# Editing a nanobody against the strands and loops of a cupin domain

A protein surface built from short strands and loops poses a mixed chemical problem. Its exposed backbone and charged groups need hydrogen-bond partners when water is displaced, while its nonpolar side chains need a close-fitting cover. The site studied here, on a cupin type-2 domain-containing protein from Eumetazoa, made both demands of a nanobody (VHH).

Target sequence, possibly one domain of the full protein: MSKEINLQKWDKLNDGVLNDENMAKKLLLMGYHCTKYVFSPGTDFPDHTHNMSKMDAITSGKFLISMYGQQVIMEPGDIVEVPKNTVHNAHVVGSDNVTLFDSYQ

Starting nanobody: EVQLLESGGGEVQPGGSLRLSCAASGFTFSDYVMHWYRQAPGKQREWVSTIIKGGSTFYAESVKGRFTISRDNAKNTLYLQMSSLRAEDTAVYYCARGGDYYSPQAVWGQGTLVTVKP

Backbone model:
Amino acid sequence: MSKEINLQKWDKLNDGVLNDENMAKKLLLMGYHCTKYVFSPGTDFPDHTHNMSKMDAITSGKFLISMYGQQVIMEPGDIVEVPKNTVHNAHVVGSDNVTLFDSYQ
Amino acid sequence: EVQLLESGGGEVQPGGSLRLSCAASGFTFSDYVMHWYRQAPGKQREWVSTIIKGGSTFYAESVKGRFTISRDNAKNTLYLQMSSLRAEDTAVYYCARGGDYYSPQAVWGQGTLVTVKP
Repeated sequence: MSKEINLQKWDKLNDGVLNDENMAKKLLLMGYHCTKYVFSPGTDFPDHTHNMSKMDAITSGKFLISMYGQQVIMEPGDIVEVPKNTVHNAHVVGSDNVTLFDSYQ
Repeated sequence: EVQLLESGGGEVQPGGSLRLSCAASGFTFSDYVMHWYRQAPGKQREWVSTIIKGGSTFYAESVKGRFTISRDNAKNTLYLQMSSLRAEDTAVYYCARGGDYYSPQAVWGQGTLVTVKP
């Protein structure tokens, strides 16, 4: 079977109020250490890879990720796994800044 | 020098159609993601649509089914076909070139005014 984009949604009952502090806590409990970035609408990251697997998580904006020939628009609270050496690209769409948690183990 | 020159704006009746163009120069057009945004007076700039390098298209919910983004890489031109226009579509429409490896921030055009009569 073809690989699929692994997208997790925010679960307010288990994860609490969606905000930057609680996102960072959730990622840490999953074993990931994050760096926070803020990107303005229209910011784009062309095709690239990383030599380590990571989690991309957002708390604001809309972040379009392309991977495996598939596309998803991440919404606040969404977490996407990006496996190592996997070609992907990303784009800030929508009207608000994206707050991205760029996370590695 | 990167340039983005929007055209095709004008006055139109509700329910009407209009086609916007954005002439691009100063960069390899086919290498970039392209966007349309709009801004009504006194409002925040609002995302309308995006076309990515592979040709997939994405739309704000407010315009889905009524607007179509497209590009002609041979003519270095981005288009927005607008139909079923409503008064709330009145705005200045901006073309934007997405970022690249060296500069991830968008480059913006000057805008073209679309007025949908009440």

All structures and binding outcomes here were computed, and none was measured. Numbering runs sequentially along each chain and follows no antibody scheme.

In the starting model, the binder's CDR1 lay against target Asp44 and His91, its CDR2 covered target Leu64, Gln71, Ile73 and Val93, and its CDR3 ran along target Gly42 and Asp44. The framework met target Pro41, Gly42 and the loop from Val93 to Asp96. A script chose the edits. Each mutant was built from and compared with the best design so far, called the reference.

## 1. H35S and Y101I

In the starting binder, His35 of CDR1 hydrogen-bonded to target Asp44, and Tyr101 of CDR3 grazed target Pro46. With H35S and Y101I in place, the binder was predicted to outperform the start, and it became the reference.

Ile101 packed against target Pro46, while Ser35 only brushed target His91. Target Asp44 lost its hydrogen bonds to both His35 and the binder's Gly99 backbone. Better nonpolar packing or relief of crowding may have outweighed those losses, but this mutant could not separate the edits.

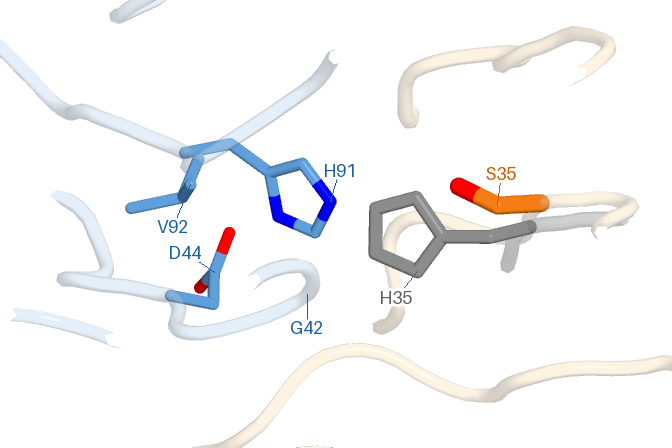
H35S near target Gly42, Asp44, His91 and Val92, with the old side chain gray, the new one orange and target residues blue. Throughout, dashed lines are the polar contacts of just the one model drawn; the discussion ignores those that don't recur across predictions.

## 2. S35H

This edit returned histidine in place of Ser35, which had lightly touched target His91, and kept Ile101. The model marked S35H as a likely setback, so serine stayed.

His35 regained its hydrogen bond to target Asp44, so the contacts alone did not explain the preference for serine. Fitting and desolvating the larger ring perhaps cost more than the bond returned.

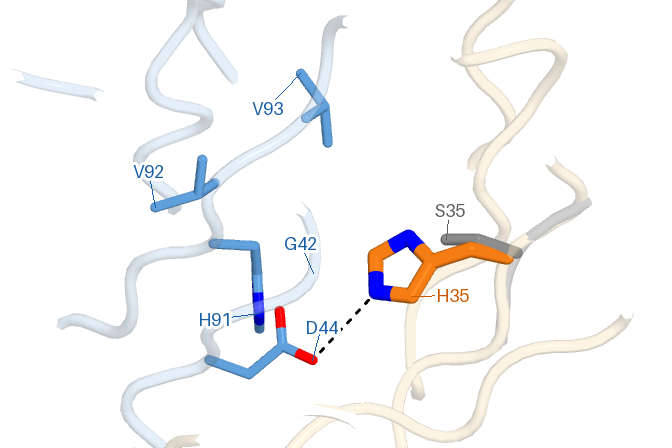
S35H beside target Gly42, Asp44 and His91 through Val93.

## 3. S35G and T50Q

Binder Ser35 had skimmed target His91, and Thr50 of CDR2 had rested on target Val93. The S35G/T50Q mutant was predicted to be strongly affinity-lowering and was dropped.

No reliable bound arrangement emerged. Glycine may have loosened the binder's local structure, or the longer, polar glutamine may have fitted poorly against valine.

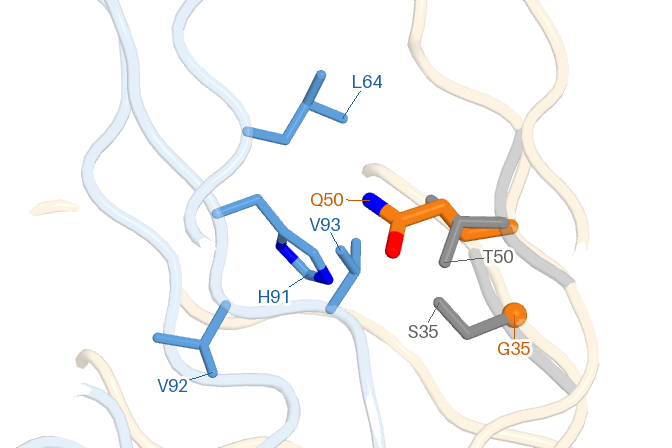
T50Q and S35G laid onto the earlier design's pose, with target Leu64, His91, Val92 and Val93.

## 4. K53R

Lys53 of CDR2 had made no lasting contact with the target. With K53R in place, the modelled binder outperformed the reference, and the edit was carried forward with H35S and Y101I.

Arg53 formed a salt bridge with target Asp44 and packed against target Pro46. Binder Gly99 also gained a backbone-to-backbone hydrogen bond with target Gly42. Since the charge was unchanged, the gain probably came from arginine's reach and its flat guanidinium group, which can offer a carboxylate paired hydrogen bonds.

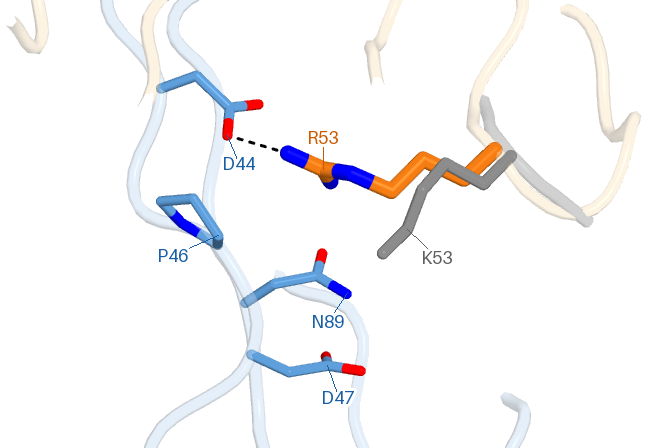
K53R with target Asp44, Pro46, Asp47 and Asn89.

## 5. I52F

Ile52 of CDR2, here changed to phenylalanine, had packed against target Gln71. By the prediction, I52F was likely a major setback, and it was not kept.

The binder could not be placed with confidence. Both side chains are nonpolar, so the size and shape of the rigid ring were the probable difficulty.

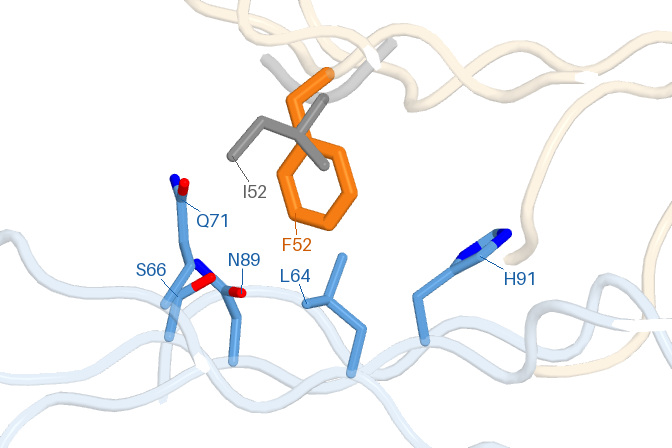
I52F among target Leu64, Ser66, Gln71, Asn89 and His91.

## 6. S56V and G98P

Ser56 of CDR2 had just reached target Gln71, while Gly98 of CDR3 had skirted target Gly42, Asp44 and His91. The S56V/G98P mutant was computed to lower affinity sharply and was set aside.

Val56 packed against target Gln71, and Pro98 against target Asp44 and His91. However, binder Gly99 and Pro104 lost their backbone bonds to the target, and Ile101 lost its packing on target Pro46. Proline may have reshaped CDR3, gaining local contact at the expense of the whole loop, although its effect was not isolated.

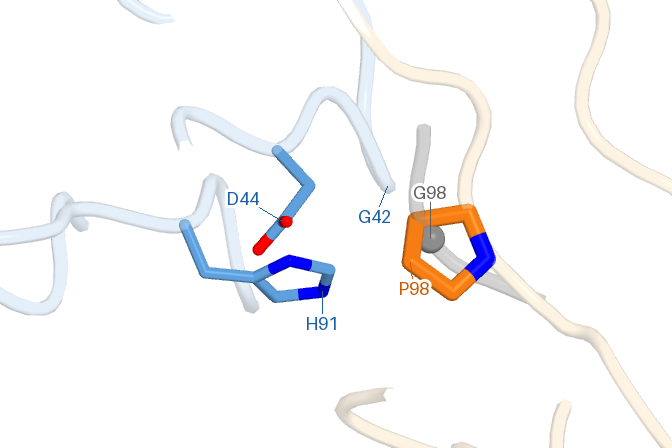
G98P next to target Gly42, Asp44 and His91.

## 7. D100P

Asp100 of CDR3 had made only glancing contact with target Asp44 and Pro46. With D100P in place, the binder was predicted to fall far short of the reference, which stood.

Pro100 brushed target Asp44, and binder Gly99 gained a backbone bond to that residue while Pro104 lost one. Binder Ile101 shifted from target Pro46 to Phe45, and Ala106 stopped packing on target Gly42. Proline's restricted backbone probably forced the loop into a less suitable alignment.

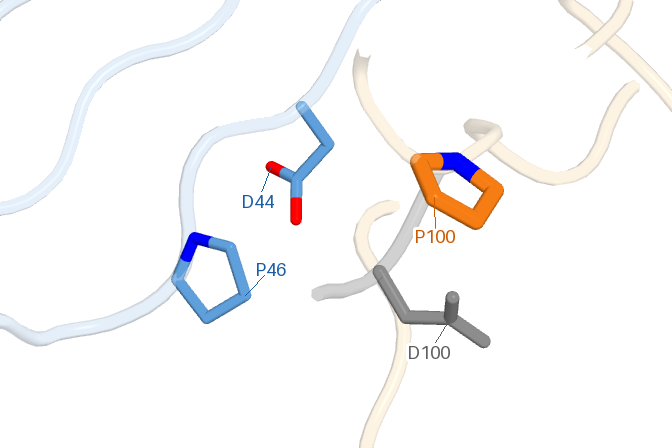
D100P alongside target Asp44 and Pro46.

## 8. V33I and S56T

Val33 of CDR1 had sat against target His91, and binder Ser56 had grazed target Gln71. The pair V33I and S56T was modelled as a likely setback and was not retained.

Ile33 and Thr56 made the same contacts as their predecessors. Each added just one carbon, and the contacts did not explain the decline.

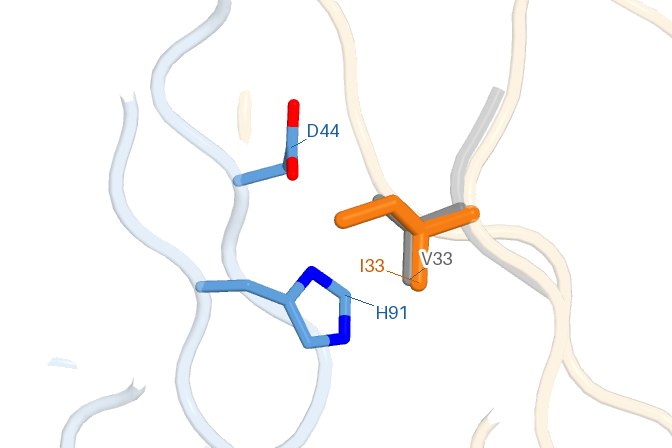
V33I near target Asp44 and His91.

## 9. I52M

Methionine replaced binder Ile52, which had leaned on target Gln71. The I52M mutant was predicted to be strongly affinity-lowering, so isoleucine remained.

Met52 packed against target Leu64 instead. Taken with I52F, this suggested that the position needed isoleucine's compact, branched shape, since neither a ring nor a flexible chain could stand in for it.

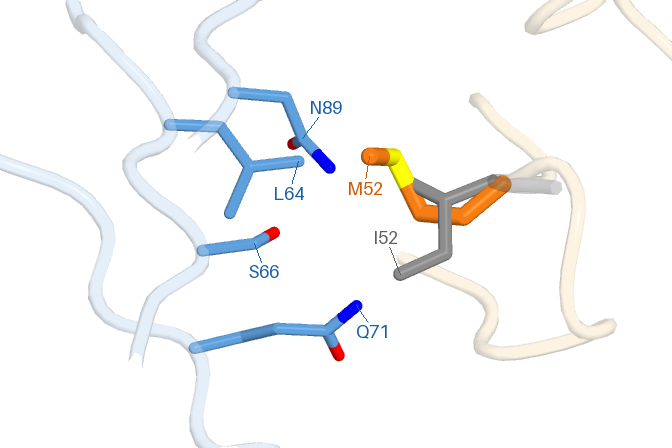
I52M with target Leu64, Ser66, Gln71 and Asn89.

## 10. R53K and A106N

Binder Arg53 had engaged target Asp44 and Pro46, and Ala106 of CDR3 had covered target Gly42. With R53K and A106N in place, the binder greatly underperformed the reference in the model, and neither edit was kept.

Lys53 found no steady partner, while Asn106 still lay on target Gly42. The backbone bond of binder Pro104 moved from target Asp44 to Thr43, and framework Tyr37 lost its packing on target Pro41. Losing the salt bridge probably contributed, and asparagine may have added to the cost by displacing CDR3.

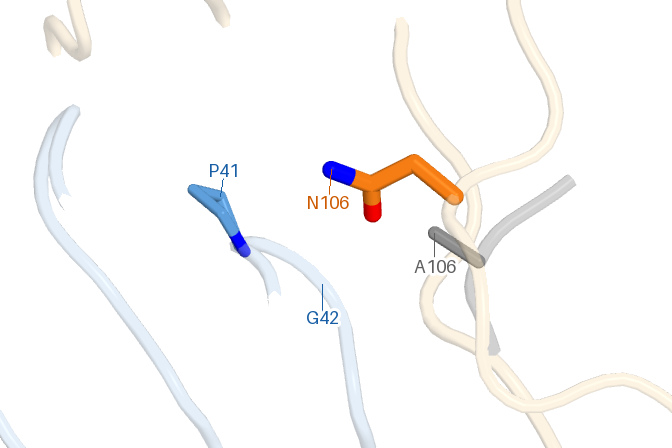
A106N beside target Pro41 and Gly42.

## 11. V33L and S35R

Both CDR1 residues had faced target His91, Val33 closely and Ser35 marginally. The prediction made V33L with S35R a likely severe setback, and the reference was unchanged.

The model gave no dependable complex. A bulky arginine may have crowded position 35, consistent with the preference for serine over histidine, but Leu33 could also have contributed.

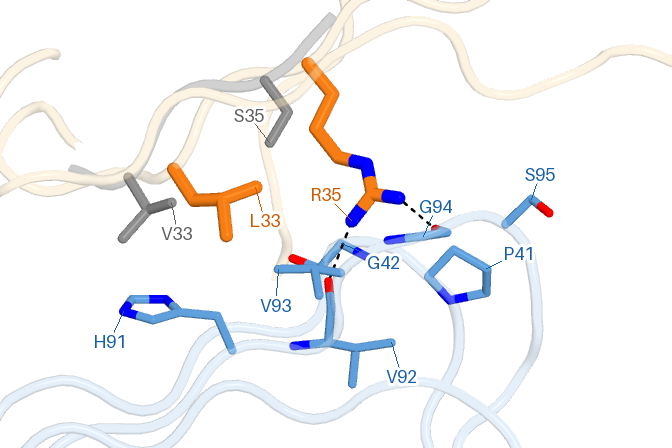
S35R and V33L with target Pro41, Gly42 and His91 through Ser95.

## 12. R53Q

Binder Arg53, here changed to glutamine, had paired with the charge of target Asp44 and rested on target Pro46. The R53Q mutant had a much lower predicted affinity and was discarded.

Gln53 held no consistent contact. Glutamine can donate hydrogen bonds, but it is neutral and shorter, which probably left it unable to take over either of arginine's roles.

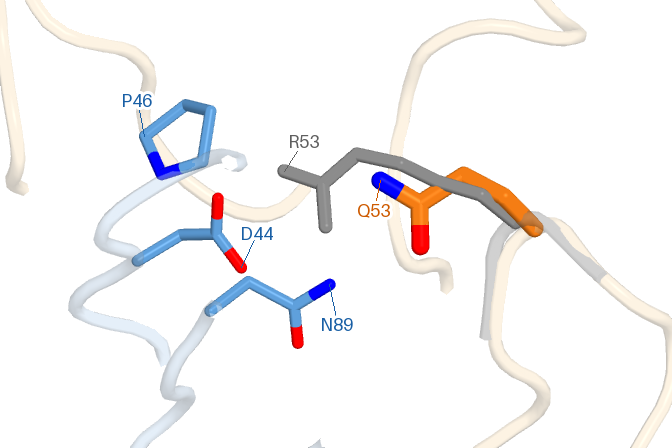
R53Q near target Asp44, Pro46 and Asn89.

## 13. P104G

The backbone of CDR3 Pro104 had hydrogen-bonded to that of target Asp44. With P104G in place, the binder was expected to underperform the reference, so proline was retained.

Gly104 had no stable target contact. Glycine carries the same backbone carbonyl, so the proline ring had probably helped by holding that group in position.

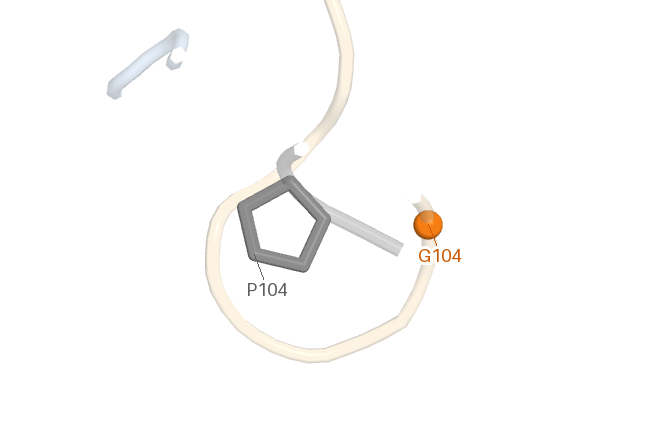
P104G, with the old binder laid onto the new pose and no target residue close enough to draw.

## 14. F58W

Phe58 of CDR2 had covered target Leu64, Gln71 and Ile73. F58W was computed to be a likely step backward and was not adopted.

Trp58 covered the same patch, but binder Gly99 lost its backbone bond to target Gly42. The larger ring may have shifted the binder enough to disturb CDR3.

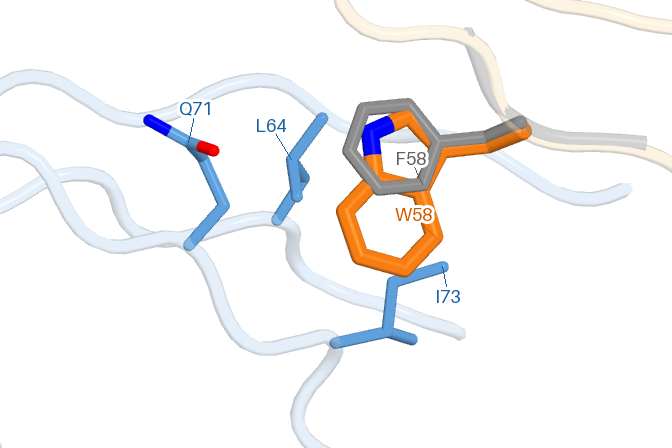
F58W with target Leu64, Gln71 and Ile73.

## 15. R53T

Threonine replaced binder Arg53, the partner of target Asp44 and Pro46. The R53T mutant was modelled as strongly affinity-lowering, and arginine stayed.

Like lysine and glutamine, Thr53 made no persistent contact. It offered no charge for a salt bridge and was presumably too short to span the gap.

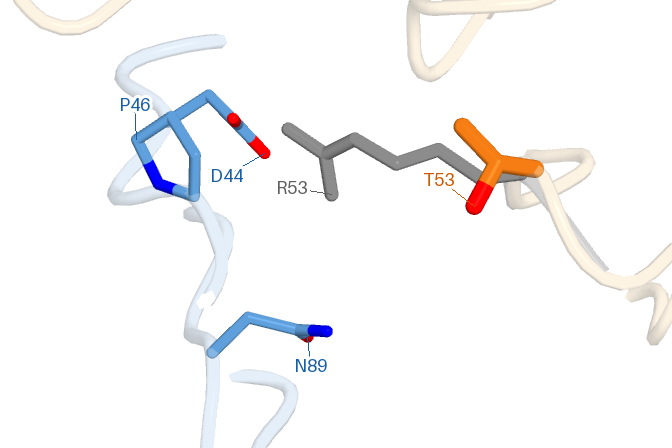
R53T beside target Asp44, Pro46 and Asn89.

## 16. G98E and D100E

In CDR3, Gly98 had lightly touched target Gly42, Asp44 and His91, and Asp100 had brushed target Asp44 and Pro46. G98E with D100E was likely a large setback by the prediction, and both edits were dropped.

The binding geometry was uncertain. Glu98 would have brought bulk and negative charge close to target Asp44, a plausible penalty, though the effect of lengthening residue 100 could not be separated from it.

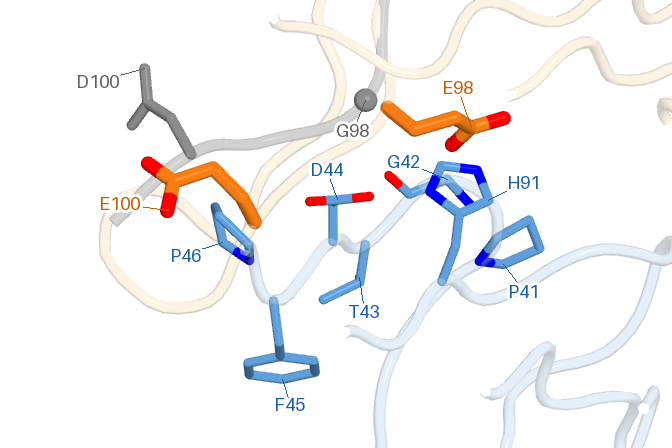
G98E and D100E laid onto the earlier design's pose, with target Pro41 through Pro46 and His91.

## 17. G98K

Lysine replaced binder Gly98, which had lain at the fringe of target Gly42, Asp44 and His91. The G98K mutant was predicted to bind far more weakly, so glycine remained.

No trustworthy placement was found, even though lysine's charge complemented target Asp44. Mutants with proline, glutamate and lysine here had all fared poorly, suggesting a need for glycine's small size or backbone freedom. Only lysine was tested alone.

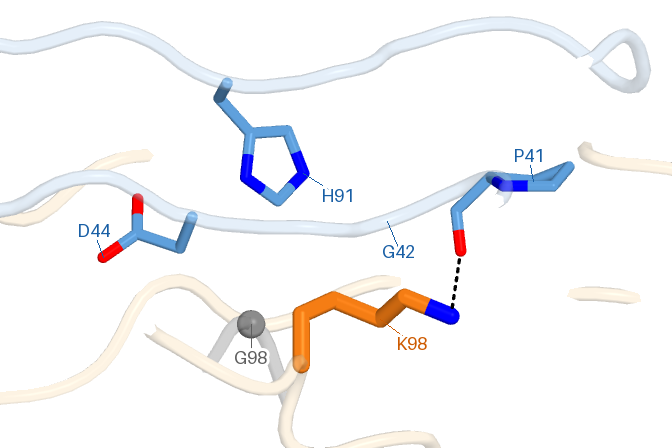
G98K among target Pro41, Gly42, Asp44 and His91.

## 18. R53T and I101Y

Binder Arg53 and Ile101 had both packed against target Pro46, with arginine also bridging to target Asp44. With R53T and I101Y in place, the modelled binder trailed far behind the reference and was not kept.

Thr53 had no steady contact, and Tyr101 only grazed target Pro46. R53T had produced a large decline by itself, so this mutant said little about the value of Ile101.

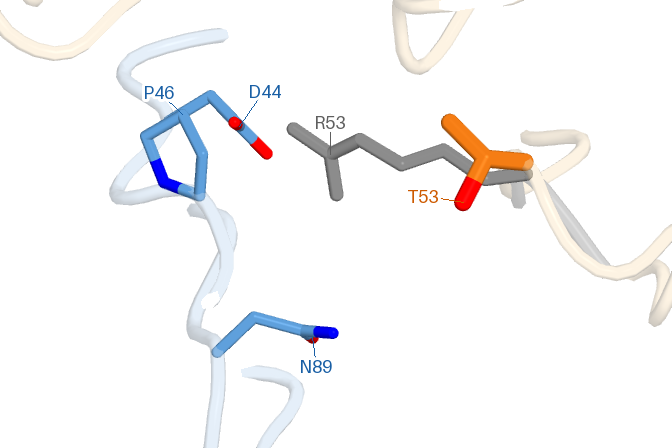
R53T with target Asp44, Pro46 and Asn89.

## 19. R53K and F58L

In CDR2, Arg53 had held target Asp44 and Pro46, while Phe58 had spanned target Leu64, Gln71 and Ile73. R53K with F58L was predicted to be a major setback, and the reference stood.

The model did not settle on a convincing complex. Lysine had already compared poorly with arginine, and the smaller leucine may have weakened a second contact patch, but its share was unknown.

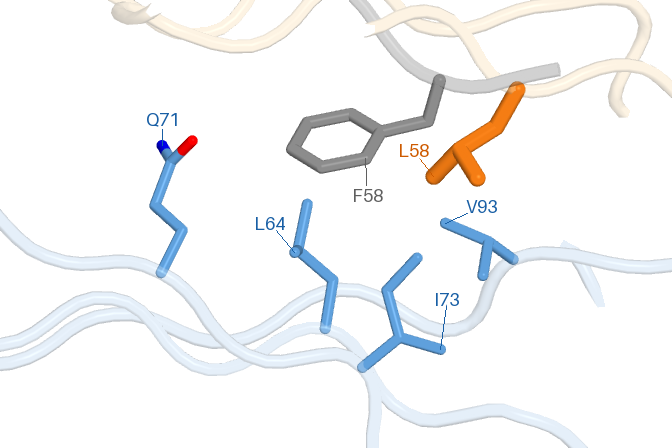
F58L near target Leu64, Gln71, Ile73 and Val93.

## The resulting design and what the target favored

The best design overall was mutant 4, carrying H35S, K53R and Y101I. It was predicted to be far better than the start, and its interface was modelled with confidence.

Final nanobody: EVQLLESGGGEVQPGGSLRLSCAASGFTFSDYVMSWYRQAPGKQREWVSTIIRGGSTFYAESVKGRFTISRDNAKNTLYLQMSSLRAEDTAVYYCARGGDIYSPQAVWGQGTLVTVKP

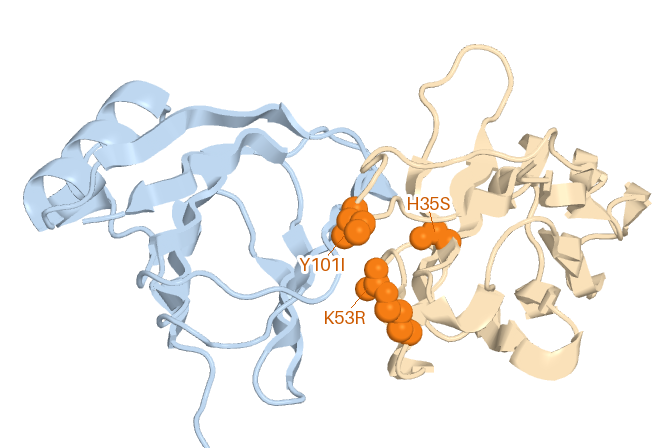
The whole final complex, with the target pale blue, the binder pale orange and side chains that differ from the start as orange spheres.

The predictions favored arginine at binder position 53, where it could both pair with target Asp44 and lie against target Pro46. Lysine, glutamine and threonine did neither. Binder Ile101 also covered that proline, although its separate benefit was not established. At binder position 35, small serine was preferred to histidine despite the lost hydrogen bond.

Nonpolar contacts appeared to depend on shape. The favored binder had branched Ile52 on target Gln71 and Phe58 across target Leu64, Gln71 and Ile73. It also kept Val33 on target His91, Thr50 on target Val93 and Ala106 on target Gly42, though these were edited only alongside other positions. Framework Tyr37, Gln44 and Trp47 held target Pro41 and the Val93 to Ser95 loop and were never varied.

In CDR3, the predictions favored keeping Gly98, Asp100 and Pro104, probably to support the backbone bonds from binder Gly99 to target Gly42 and from binder Pro104 to target Asp44. On the binder, they argued against a side chain at 98, proline at 100, glycine at 104, phenylalanine or methionine at 52, a larger ring at 58 and the loss of arginine at 53.